# Changing a minibinder against a DNA polymerase V subunit

Target, the autoproteolytic subunit of translesion DNA polymerase V from Betaproteobacteria: MSAELLHDQHWRVFRCPPDQPTNRIAYCATPIPAGFPSPAEGYLDDYLSLDEHMIQDKASTLLLRAKGDSMIEEHICDGDLLIVDRGRQAKSGDIVVATLDGEFTLKRLLICGKNLILQPANPDYQPITVSPEQEFEVFGVVSGIARQF

Starting binder, 69 residues: SRLRAIYAYFRNIVEQVAEVRDPGVSDEEFARDLREVLRVAKEIRGMDITEEEMEEMLLDIFRAQGINV

The binder's helix 1 lies along the target's Asn115, Ile117, Gln119 and the loop from Gln126 to Thr129. Helix 2 covers the target's Gly93 and the stretch from Arg108 to Gly113. Below, residues numbered up to 69 are the binder's, and higher numbers are the target's.

All structures and shifts in binding are computed, not measured. Each step alters the working design, the best so far.

## Step 1: Leu34 to Phe, Arg45 to Ala

What follows from enlarging one helix 2 residue and shortening another?

Result: Predicted affinity decreases sharply, and no reliable pose emerges. Leu34 had rested against the target's Cys112, while Arg45 only grazed Gln119. A rigid ring may fit poorly beside Cys112, but either change could be responsible. Both are dropped.

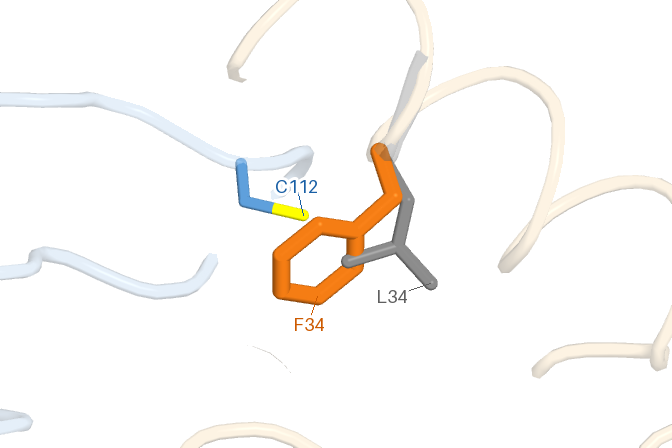
Leu34 to Phe beside Cys112, with the old side chain gray, the new one orange and target residues blue. Dashes in these pictures mark polar contacts in a single prediction; the text counts only contacts that most of the models share.

## Step 2: Gln16 to Ala

What happens when this helix 1 residue loses its amide?

Result: Predicted affinity is essentially unchanged. Gln16 hydrogen-bonded to the target's Thr129 and the backbone of Pro127 and Thr129. Alanine simply touches Pro127, and Ile13 gains contact with Gln119. The bonds may add little, or the new packing may offset their loss. Gln16 stays.

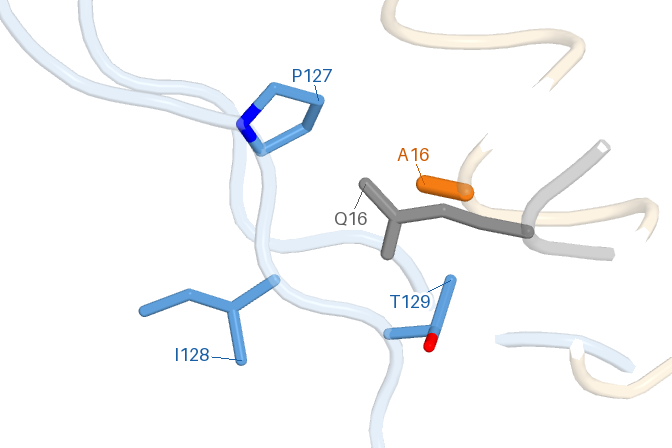
Gln16 to Ala near target Pro127, Ile128 and Thr129.

## Step 3: Tyr9 to Arg

How does a positive charge compare with a ring on helix 1?

Result: The variant is a much poorer predicted binder, with no dependable pose. Tyr9 both packed against and hydrogen-bonded to the target's Gln119, a combination that flexible arginine may not reproduce. Tyr9 is retained.

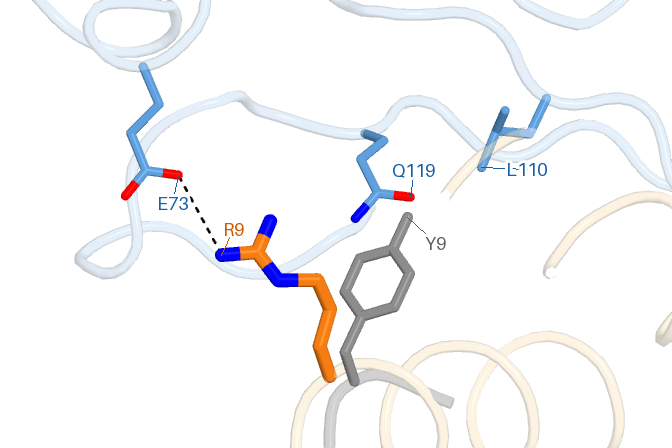
Tyr9 to Arg near target Glu73, Leu110 and Gln119.

## Step 4: Asn12 to Ile, Val20 to His, Arg45 to Asn

What does reshuffling polar and nonpolar side chains do?

Result: Predicted affinity is lower. Ile12 touches the target's Gln126 but cannot keep asparagine's hydrogen bond. Position 20 shifts from Thr129 to Pro132, Asn45 bonds to Gln119, and Asp33 leaves Cys112 and Gly113. The losses may outweigh the gains, and none of the changes is kept.

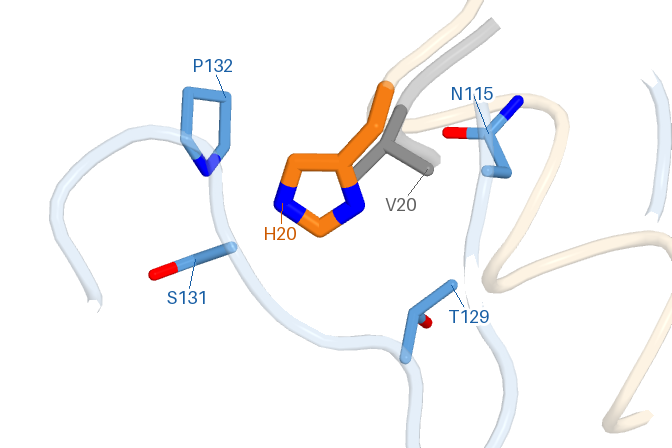
Val20 to His near target Asn115, Thr129, Ser131 and Pro132.

## Step 5: Tyr9 to Phe

What is the effect of removing just the hydroxyl?

Result: Predicted affinity decreases. The ring still packs against the target's Gln119, but the hydrogen bond is gone, suggesting that the hydroxyl contributes. The working design keeps tyrosine.

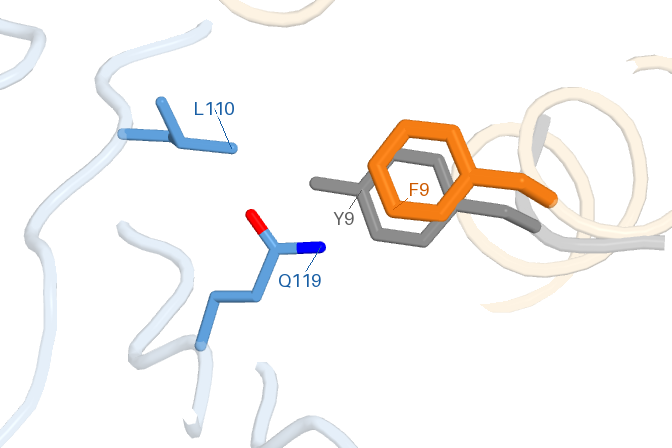
Tyr9 to Phe beside target Leu110 and Gln119.

## Step 6: Tyr9 to Gln, Gln16 to His, Val40 to Thr

How do three polar replacements fare?

Result: Predicted affinity is far lower, and the binder's placement is uncertain. Tyr9 and Gln16 had supplied hydrogen bonds, while Val40 only brushed the target's Ser92, Gly93 and Leu110. Losing tyrosine fits steps 3 and 5, though its share is unknown. All three are discarded.

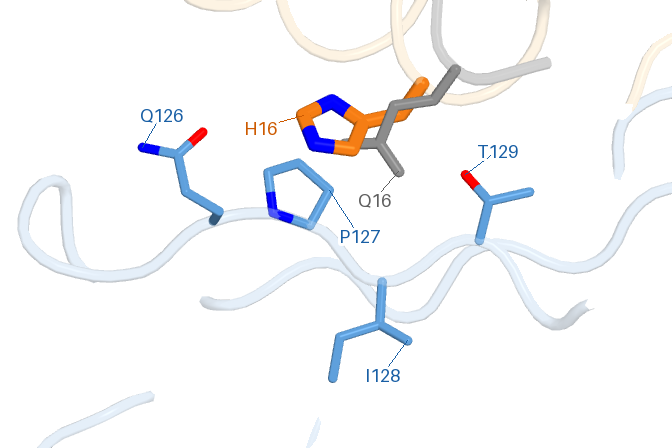
Gln16 to His beside target Gln126 through Thr129.

## Step 7: Val37 to Ala

What does a smaller side chain do in the middle of helix 2?

Result: This is a better predicted binder. Val37 touched the target's Leu110, Ile111 and Cys112, whereas alanine touches only Cys112. New packing joins Val40 to Leu110, Gln16 to Thr129 and Val20 to Ser131. Alanine, which also favors helices, may let the binder settle more snugly. It enters the working design.

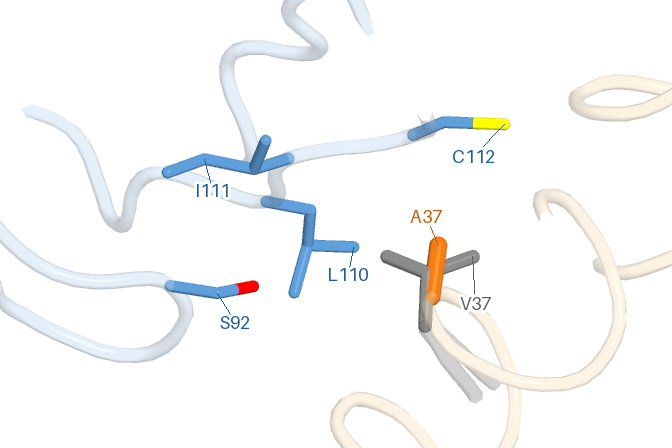
Val37 to Ala near target Ser92, Leu110, Ile111 and Cys112.

## Step 8: Ile44 to Lys, Arg45 to Glu

What comes of placing opposite charges together on helix 2?

Result: Predicted affinity increases. Like isoleucine, Lys44 lies against the target's Gly93 and Arg108. Glu45 remains peripheral, skimming Glu74 as well as Gln119 and Pro120, and Val17 gains contact with Cys112. These contacts do not clearly explain the gain. Both changes carry forward.

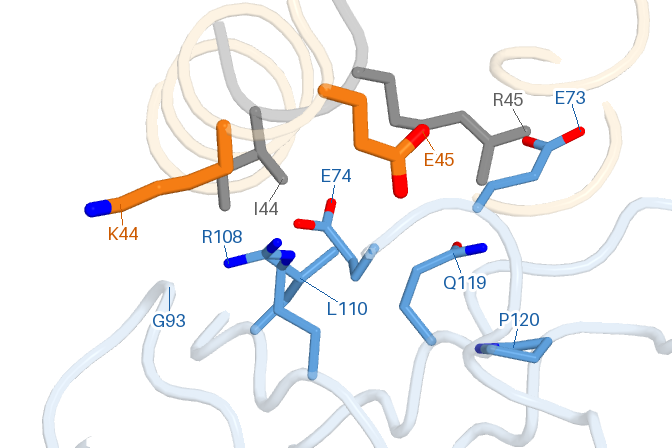
Ile44 to Lys and Arg45 to Glu near target Glu73, Glu74, Gly93, Arg108 and Gln119.

## Step 9: Ile13 to Trp, Glu45 to Phe

How does the site respond to an aromatic residue on each helix?

Result: Predicted affinity decreases steeply, with no trustworthy pose. Ile13 had packed against the target's Ile117 and Pro127, where tryptophan may be too large. Phe45, replacing a marginal contact, could also contribute. Neither is kept.

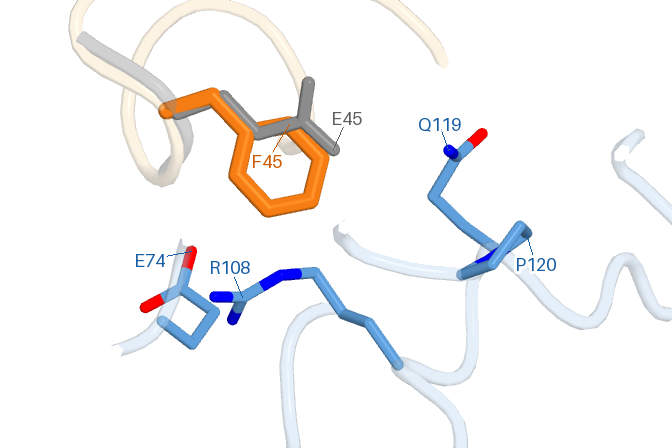
Glu45 to Phe, laid onto the earlier design's pose, near target Glu74, Arg108, Gln119 and Pro120.

## Step 10: Val20 to Gln, Val40 to Phe, Lys44 to His

What happens when two valines grow and a lysine becomes histidine?

Result: The variant is a far poorer predicted binder and cannot be placed reliably. Val20 had contacted the target's Ser131 and Pro132, Val40 met Leu110, and Lys44 met Gly93 and Arg108. Crowding is plausible but cannot be pinned on one position. The working design stands.

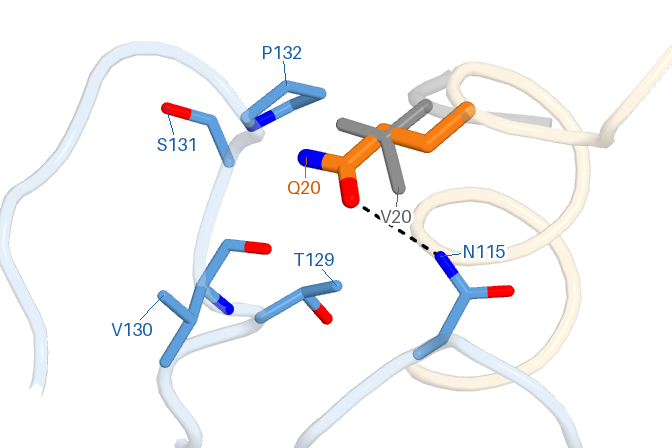
Val20 to Gln near target Asn115 and Thr129 through Pro132.

## Step 11: Asn12 to Phe, Gln16 to Asn, Val20 to Ile

What does reshaping one face of helix 1 do?

Result: Predicted affinity is much lower, and the pose is unresolved. Phenylalanine cannot keep Asn12's hydrogen bond to the target's Gln126, and isoleucine adds bulk by Ser131 and Pro132. Asn16 may not reach Thr129, although step 2 suggests those bonds are dispensable. All three are dropped.

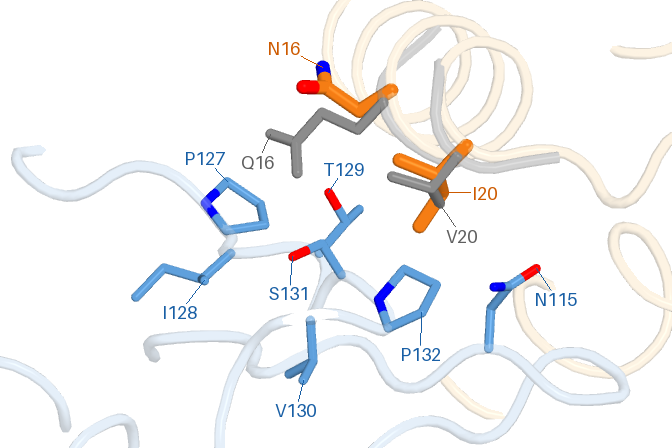
Val20 to Ile and Gln16 to Asn near target Asn115 and Pro127 through Pro132.

## Step 12: Gln16 to Arg, Ala41 to Phe, Glu45 to Arg

What do two arginines and a ring bring?

Result: Predicted affinity is higher. Arg16 gives up the target's Thr129, packs on Pro127 and replaces Asn12 as the hydrogen-bond partner of Gln126. Phe41 extends alanine's Leu110 contact to Arg108 and Gln119. Arg45 forms salt bridges with Glu73 and Glu74, and Tyr9 leaves Gln119 to bond with Glu73 and the Asn122 backbone.

Broader packing and complementary charges probably help, but no change is isolated. The starting Arg45 lacked these bridges, so they seem to depend on its surroundings. All three changes are adopted.

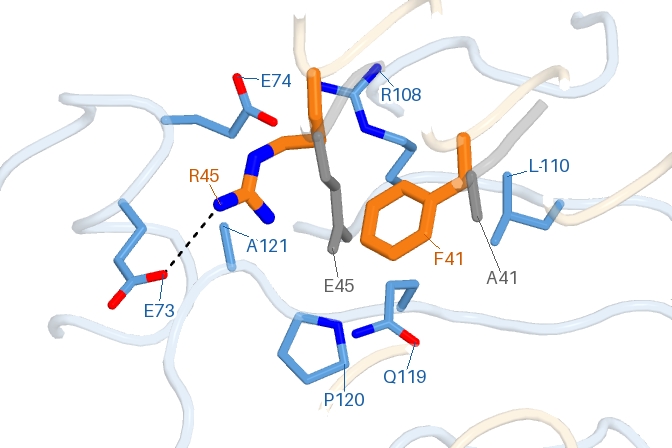
Glu45 to Arg and Ala41 to Phe near target Glu73, Glu74, Arg108, Leu110 and Gln119.

## Step 13: Leu34 to Met

How does a flexible hydrophobic chain compare with leucine?

Result: Predicted affinity holds about level. Methionine preserves the contact with the target's Cys112, and Val17 picks up Asn115. Either nonaromatic chain appears to suit this spot. Leu34 remains.

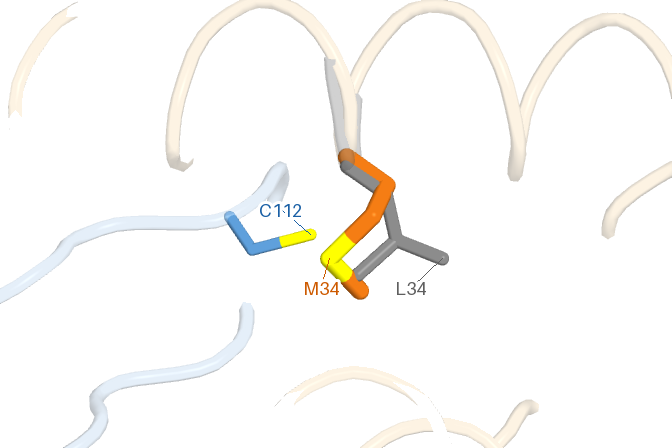
Leu34 to Met beside target Cys112.

## Step 14: Ile13 to Ser, Arg16 to Lys, Arg45 to Ala

What follows from making three contact residues smaller?

Result: Predicted affinity decreases greatly, and no convincing pose is found. Alanine cannot bridge to the target's Glu73 and Glu74, serine offers less surface to Gln119 and Pro127, and lysine may miss arginine's bond to Gln126. Any of these could matter, and none is kept.

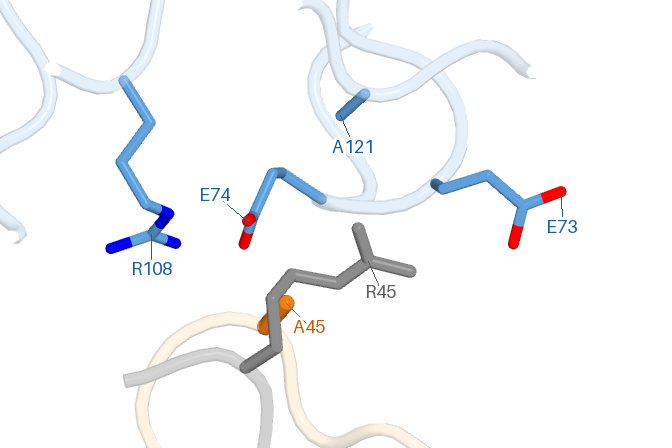
Arg45 to Ala near target Glu73, Glu74, Arg108 and Ala121.

## Step 15: Arg16 to His, Phe41 to Glu, Arg45 to Asn

How does a different set of polar partners fare?

Result: This is a much poorer predicted binder. His16 trades the target's Gln126 for hydrogen bonds to Thr129. Glu41 forms a salt bridge with Arg108, and Asn45 hydrogen-bonds to it. However, the ring's packing, the bridges to Glu73 and Glu74, and Tyr9's bonds to Glu73 and Asn122 vanish. The new bonds apparently cannot compensate, so the changes are discarded.

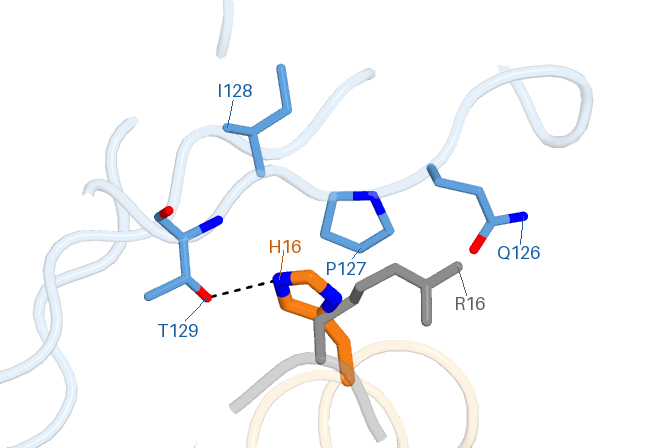
Arg16 to His beside target Gln126 through Thr129.

## Step 16: Ile13 to Ser

What does this change do alone?

Result: Predicted affinity is lower. Serine hydrogen-bonds to the target's Gln119 but loses isoleucine's packing on Gln119 and Pro127, while Arg45 slips off Arg108. Nonpolar bulk seems more useful here than the bond. The decrease is smaller than in step 14, suggesting that the other changes there added to the loss. Ile13 stays.

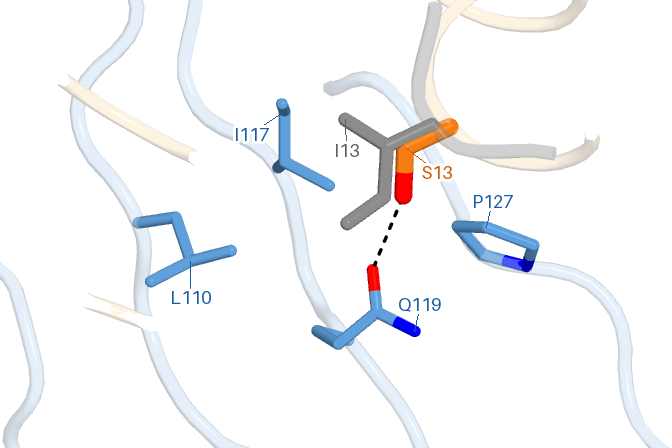
Ile13 to Ser near target Leu110, Ile117, Gln119 and Pro127.

## The final design

The best design comes from step 12: SRLRAIYAYFRNIVERVAEVRDPGVSDEEFARDLREALRVFKEKRGMDITEEEMEEMLLDIFRAQGINV

It differs from the start by Gln16 to Arg, Val37 to Ala, Ala41 to Phe and Ile44 to Lys, with position 45 back at arginine. It is a far better predicted binder, and its interface is modelled with confidence.

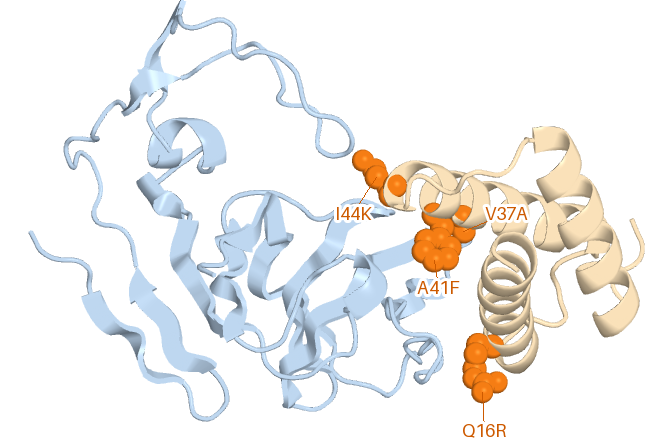
The final complex, with the target pale blue, the binder pale orange and side chains that differ from the start as orange spheres.

## What this target wants

On helix 1, the predictions favor tyrosine at position 9, offering both ring and hydroxyl, and a medium hydrophobic residue at 13 against the target's Gln119 and Pro127. Arg16 reaches Gln126, although alanine was tolerated there earlier.

On helix 2, they favor leucine or methionine at 34 and small alanine at 37, both against the target's Cys112. With support only from combined changes, they also favor Phe41 over Arg108, Leu110 and Gln119, Lys44 by Gly93, and Arg45 facing the acidic Glu73 and Glu74.

The predictions argue against replacing Tyr9 or trading the packing at 13 and 41 for polar bonds. Larger residues at 13, 20 and 40, or a ring at 34, also warrant caution, though each appears only alongside other changes.